The target is the pyrroloquinoline quinone biosynthesis peptide chaperone PqqD from Polyangiaceae.

Target sequence: MIDGASVLRLGARVRLRHDPARGAFVLLAPERVLLLDSIAATILQSCDGQTSVDTMTNKLAETFAGERERIRADVMTLLQDLADKGLVVT

Starting antibody Fv, numbered sequentially along each chain: VH: EVKLEESGAELVRPGASVTLSCAASGYTFIFFNMHWVKQPPVGGLEWIGTLLPSEGGTAYNQNFKGRATLTADKSSSTAYMELRSLTSEDSAVYYCTRGTYSLFLDGPSSPLPYWGQGTSVTVSS VL: DIQMTQSPSSLSASLGGKVTITCQSSQDIGGNVGWYQHKPGKGPRLLIHYASKLQPDIPSRFSGSGSGRDYSFSISNLEPEDTATYYCLQYDVYPLTFGAGTKLELK

Backbone model:
């Protein structure tokens, strides 16, 4: 289970790339290319093997209106679903 | 607790438009796609489309493209669906439903665990 | 669009028994399937996600399995409360598509 101290990285065959033609980030996985919104790109850029969930929550709370603990819970929900799919790992 | 509260029942005439609302609470509204689903009186469930509140991006079922418009108001955490050029085939219950994340603009990978109570729309001739 | 072929369209079963419902997708969806219970007057309830993962607070007598194009959903130890319509949903690609539904009645 992912918690606030958890540090995540992209799955072994998963890459994050900026697509200049679309002006957006894409997530490259073995059989798919996924176009990301800016919030998703921010979260996935923080999955660098060095940034904790709590650290990325603080950055998101500074950017968006919302209670820090609610943002933390929602970030963990997003990250857990990605982990279940093998797109991020601890 | 995640809560989706939909607007009340609508009785409309053919050719008119209707706008349905879905007030969200209990989560960070801009992190998750809001989807809309139609339940006709006979038949199963049909996905209408999705809205990404952070950037306003939408995707629509082709059956509704040009007739349905999904929007949101971030300040009130409320999603809207406008349906235009209504016919009797549009009489149905309409649900808003939230995914588990909104990471991908061109493809979901999110189940739909949270649902509103539904809004009944009746199009009478 | 991905077609989800759900079978059967209706079932009648006895209390304490077991039923199995299937969905076949028109292409490989990588396990991106959810199973829903739908009762009149309420929104659908997600029971199973990612083919086999049980939602919190859903009893273990509900189960799901499958991969590729072929997915199954089972209810064991049937209870009166299980009378409902059940749907599969694929969420691998837009448009999201539901199976046609299975109406379960307990006798």

Every structure and binding outcome here is a prediction from modeled complexes, not a measurement.

## Candidate 1

We begin with VH T100R, VH L105P and VL G30L, and predicted affinity stays about level. In CDR-H3, VH T100 only grazes the target, whereas arginine forms a salt bridge with target D81. Proline at VH 105 gives up the leucine's packing and its backbone hydrogen bond with target L35, and VL L30 makes only faint contact. Gain and loss may cancel. The starting design remains our baseline.

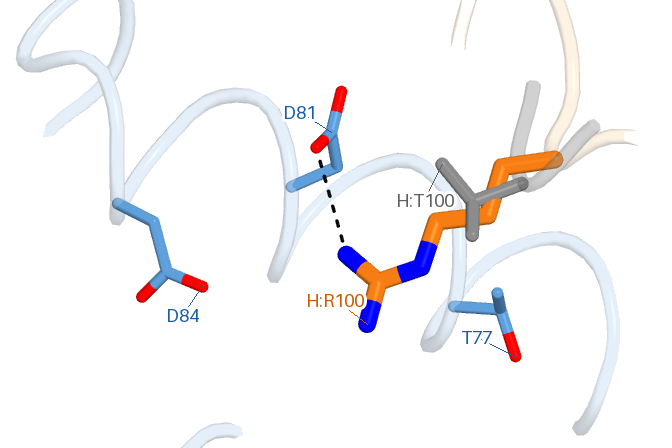
VH T100R near target T77, D81 and D84, with the old side chain gray, the new one orange and target residues blue. Throughout, dashed lines are the polar contacts of just the one model drawn; the text counts only contacts that most of the models share.

## Candidate 2

With VH I30L, S102R and L103Y, predicted affinity falls. In CDR-H1, VH L30 keeps the isoleucine's contact with target F64 but loses I39. VH Y103 trades target A40 for L78 and a hydrogen bond to D81, while VH R102, like the serine, merely brushes target D37. The lost packing may outweigh the new bond, and we keep the baseline.

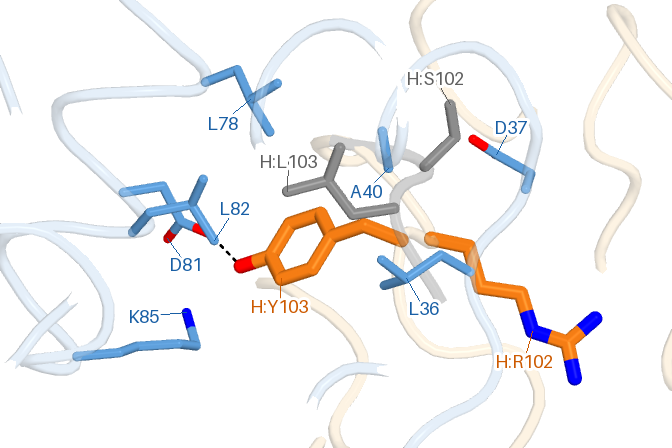
VH L103Y and S102R among target D37, A40, L78, D81 and L82.

## Candidate 3

VH Y101S, VH D106I and VL D92N come out ahead in the prediction. Two contacts actually fade: VH 101 stops packing on target L78, and VL 92 loses its salt bridge with target R32. VH I106 only skims the target strand around L35. Elsewhere, though, VH F31 reaches target F64, VH T100 settles against target T77, and VH S102 hydrogen bonds to target D37. Perhaps removing a bulky ring lets the loops seat better, though no single change can take the credit. This becomes the baseline.

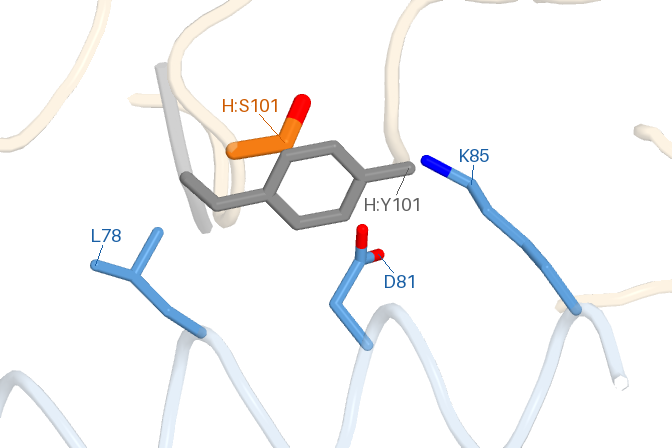
VH Y101S beside target L78, D81 and K85.

## Candidate 4

For VH G26Y, Y27R and P111F, the predicted effect is strongly negative. The original residues sit at the rim, VH G26 and Y27 near target R70 and VH P111 near target D81. The variant has no reliable placement, so we cannot read its contacts. Glycine and proline often set loop shape, and replacing them may disturb it. The baseline stands.

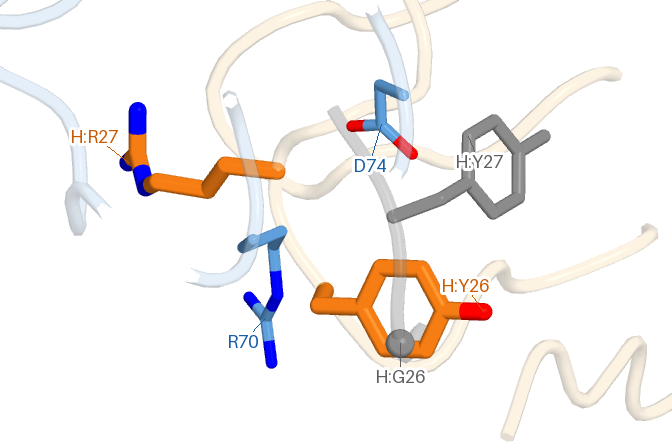
VH G26Y and Y27R laid onto the baseline pose, near target R70 and D74.

## Candidate 5

Now take VH L52V, VH L105P and VL G30L: predicted affinity rises. In CDR-H2, valine rests against target D37 just as leucine does, and VL L30 adds only a glancing contact with target R32. The contacts do not explain the gain. Notice, however, that VH L105 has already lost its hold on the target in this baseline, so proline may cost less than in candidate 1. We carry all three changes forward.

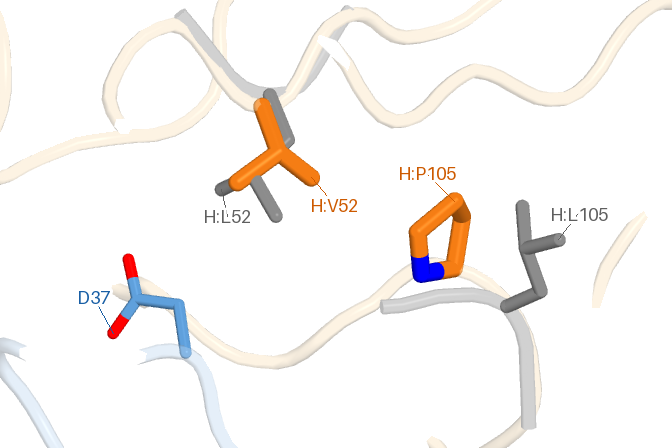
VH L52V and L105P, with target D37.

## Candidate 6

VH I30Y, F32R and S101T land far behind in the prediction. In the baseline, VH I30 packs on target F64, VH F32 lies against the target helix at D74, T77 and L78, and VH S101 is peripheral. The variant cannot be positioned with confidence. Swapping a well-packed ring for a flexible, charged chain is a plausible cause, and the baseline is unchanged.

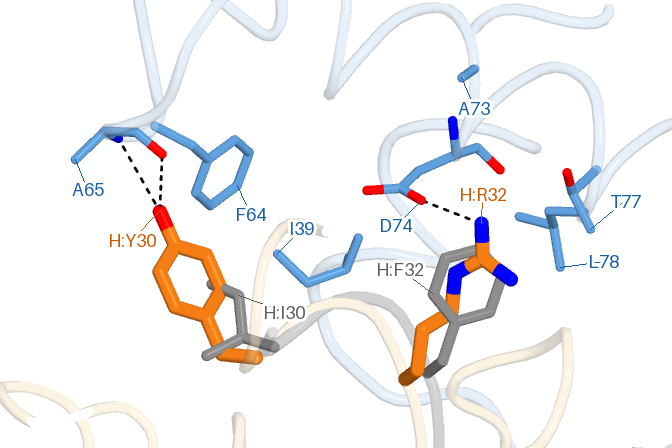
VH F32R and I30Y, with target I39, F64, D74, T77 and L78.

## Candidate 7

Predicted affinity decreases sharply with VH P53V, T100R and S102P. VH 53 has no steady target contact either way. VH T100 by now packs on target T77 and D81 and hydrogen bonds to D81, while arginine barely reaches target L78. VH P102 packs on L78 but has no hydroxyl to bond with target D37. Losing these polar anchors probably hurts, and we set the candidate aside.

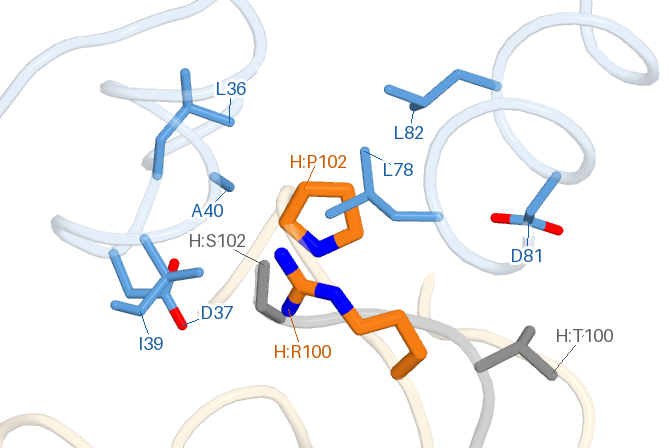
VH T100R and S102P near target D37, L78 and D81.

## Candidate 8

Combine VH N33S, T100R and S102P, and predicted affinity again falls steeply. VH 33 stays off the interface. VH R100 holds only target T77, and VH P102 makes only loose contacts, so the hydrogen bonds to target D81 and D37 are gone. VL H49 and K53 pick up target D84, apparently without compensating. We stay with the baseline.

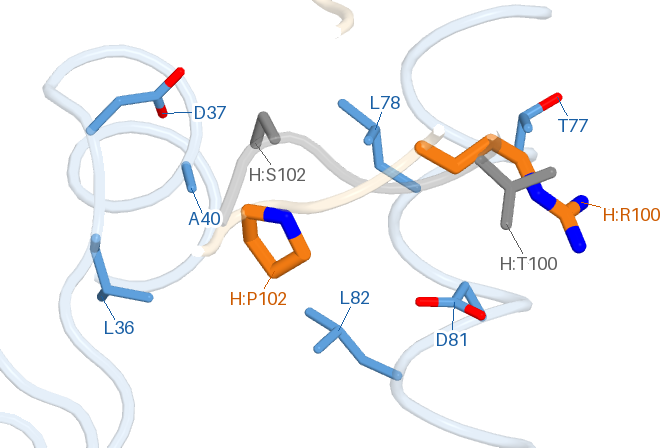
VH S102P and T100R, with target D37, T77 and D81.

## Candidate 9

VH T100R and S102P on their own have a large negative predicted effect, so the pair needs no third change to do harm. This time the arginine does form a salt bridge with target D81. But the proline only leans on target D37 where serine makes a hydrogen bond, and VH F31 loses target L78. A salt bridge seems a poor trade for that close fit. Neither change is kept.

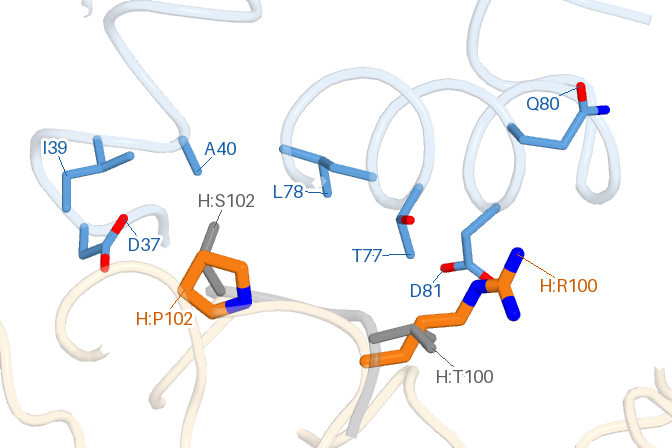
VH T100R and S102P beside target D37, T77, L78 and D81.

## Candidate 10

Pairing VH S54Q with T100R puts the design well behind in the prediction. VH S54 in CDR-H2 also hydrogen bonds to target D37, whereas the longer glutamine packs on target I39. VH R100 reaches target D84 for a salt bridge but gives up T77 and the hydrogen bond to D81. Short hydroxyl side chains appear better matched to these aspartates, and the baseline holds.

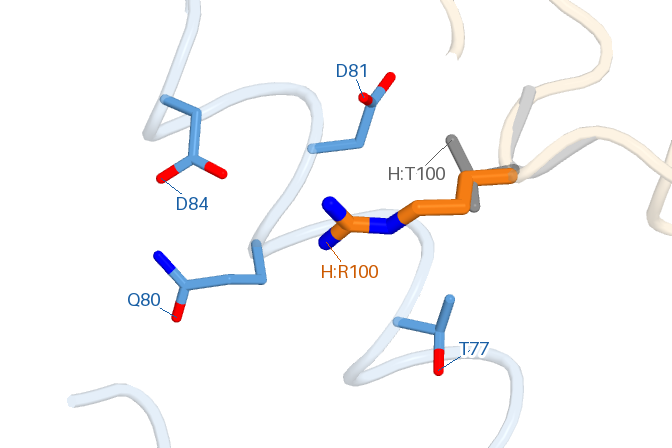
VH T100R with target T77, Q80, D81 and D84.

## Candidate 11

With VH T100R, VH S102P and VL N32D, predicted affinity decreases, though less than in candidate 9. In CDR-L1, aspartate turns a faint contact with target R32 into a salt bridge, which may soften the loss. Still, the hydrogen bonds from VH 100 and 102 disappear, VH F31 and F32 leave target L78, and VH F104 loses its backbone bond with target L35. The baseline remains.

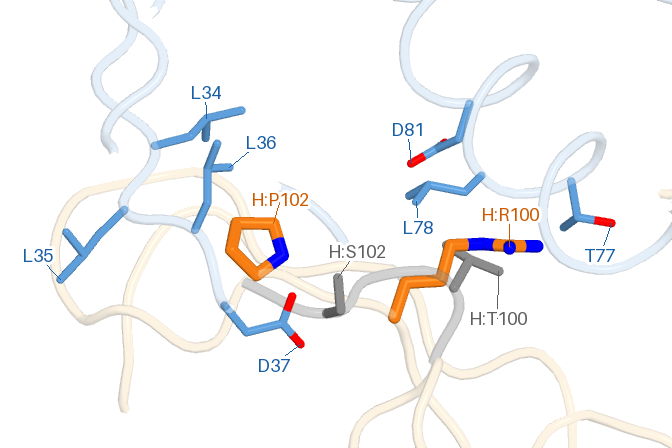
VH T100R and S102P near target L35, D37, T77 and D81, with the old binder laid onto the new pose.

## Candidate 12

For VH P53V and VL V93S, the predicted effect is positive. Neither position, in CDR-H2 and CDR-L3 respectively, contacts the target steadily before or after, so contacts offer no explanation. An indirect effect on loop shape is possible. VH P53V also appears in candidate 7, where the accompanying changes probably dominate. We adopt this pair into the baseline.

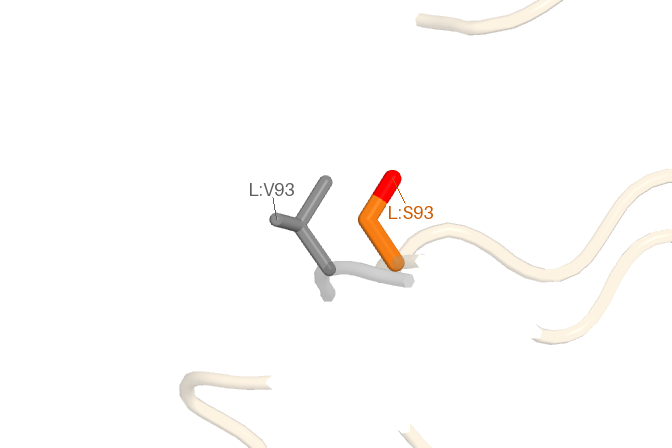
VL V93S, with no target residue close enough to draw.

## Candidate 13

VH S54K, R98P and P108V make predicted affinity fall a long way. Lysine packs on target I39 and F64 instead of bonding to D37, and VH F31 loses F64. VH V108 keeps the proline's contacts with target R32, L34 and K85. VH R98 barely meets the target, but proline at the base of CDR-H3 could distort the loop, and VH L103 and F104 both shed packing. We discard these changes.

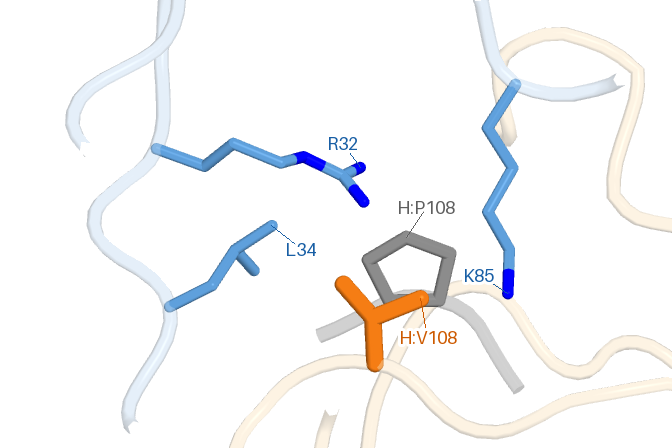
VH P108V against target R32, L34 and K85.

## Candidate 14

On the current baseline, VH T100R, VH S102P and VL N32D come out behind in the prediction. VH R100 forms salt bridges with target D81 and D84, and VL D32 with target R32. Yet VH 102 loses its bond to target D37, VH F31 slips off target L78, and VH L103 and P108 leave target K85. VL D28 also nears the like-charged target E31. Charge pairing does not seem to repay these costs, so the baseline stays.

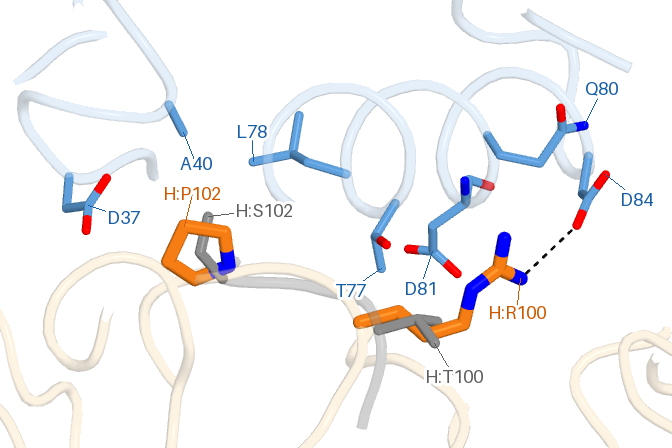
VH T100R and S102P with target D37, L78, D81 and D84.

## Candidate 15

Predicted affinity decreases markedly for VH F32A and S102P. Alanine loses all of the ring's packing on target D74, T77 and L78. Proline rests on target D37 and L78, without the serine's hydrogen bond. Together with candidate 6, this suggests that VH 32 needs its aromatic ring, although it never changes alone. We retain the baseline.

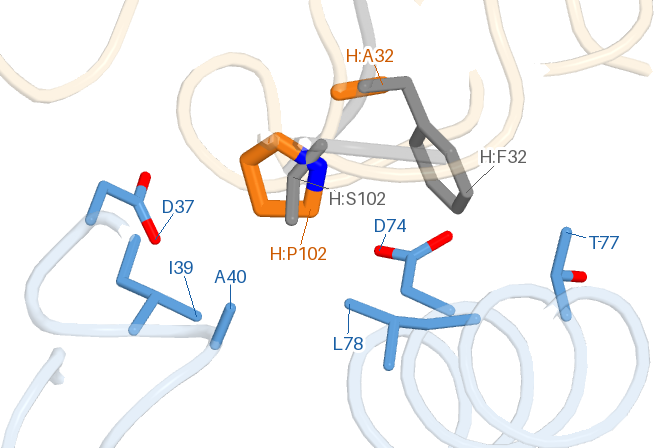
VH S102P and F32A near target D37, D74, T77 and L78.

## Candidate 16

The predicted effect of VH S54Q, VH T100R and VL N32D is heavily negative. VH Q54 again exchanges the bond to target D37 for packing on I39. VH R100 pairs with target D81 but approaches the positive K85, and VH E55 sits close to the negative target D37. VL D32 gains salt bridges with target R32 and K85, which appear unable to offset this. Nothing is carried forward.

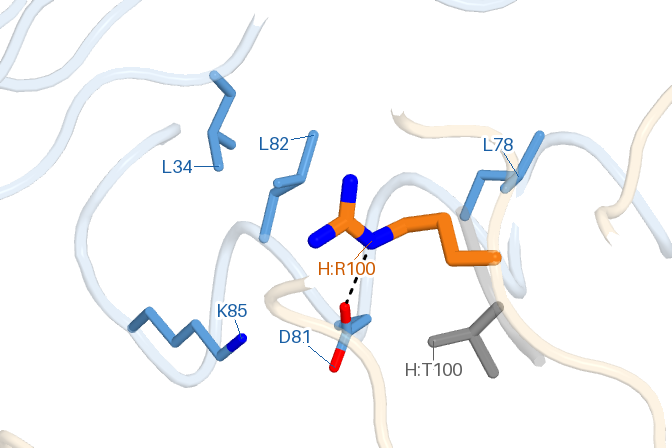
VH T100R near target L78, D81 and K85, with the old binder laid onto the new pose.

## Candidate 17

VH P108S and VL N32D leave predicted affinity essentially unchanged. Serine keeps target L34 but loses the proline's packing on R32 and K85, while VL D32 gains a salt bridge with target R32. These effects may balance, and we keep the baseline.

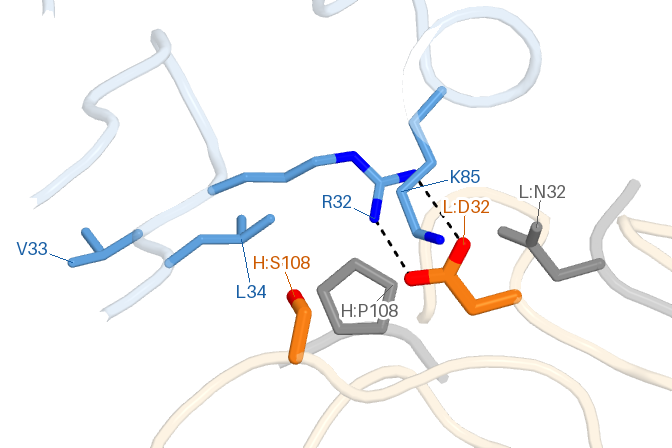
VH P108S and VL N32D beside target R32, L34 and K85.

## What the predictions favor

The best design is candidate 12, with a confidently modeled interface and predicted affinity far above the start. It carries VH L52V, P53V, Y101S, L105P and D106I, and VL G30L, D92N and V93S.

Its sequence: VH: EVKLEESGAELVRPGASVTLSCAASGYTFIFFNMHWVKQPPVGGLEWIGTLVVSEGGTAYNQNFKGRATLTADKSSSTAYMELRSLTSEDSAVYYCTRGTSSLFPIGPSSPLPYWGQGTSVTVSS VL: DIQMTQSPSSLSASLGGKVTITCQSSQDILGNVGWYQHKPGKGPRLLIHYASKLQPDIPSRFSGSGSGRDYSFSISNLEPEDTATYYCLQYNSYPLTFGAGTKLELK

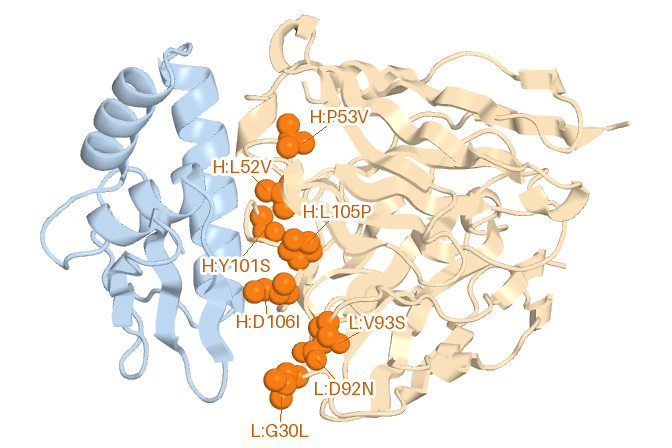
The whole final complex, with the target pale blue, the binder pale orange and side chains that differ from the start as orange spheres.

Because the changes come in groups, our lessons about single positions are inferences. The predictions favor hydrophobic and aromatic side chains at VH 30 to 32, covering target I39, F64, I71 and the helix face from D74 to L78. They favor short hydroxyl side chains at the target's aspartates: VH T28 at D74, VH S54 and S102 at D37, and VH T100 at D81. VH E55 adds hydrogen bonds to target S38.

Nonpolar VH F104, I106 and P108 cover the target strand and loop from R32 to D37. VH L103, P108 and the backbone of S109 hold target K85, and VL K53 pairs with target D84. The gains come from changes around this core, which leave its hydroxyls and CDR-H1 rings in place.

The predictions discourage long side chains at VH 54, replacing VH S102 or F32, and combining bulky changes at the loop edges. Neither arginine at VH 100 nor aspartate at VL 32 appears in an improved design, despite their salt bridges. In these models, the target favors close packing and short hydrogen bonds over added charge.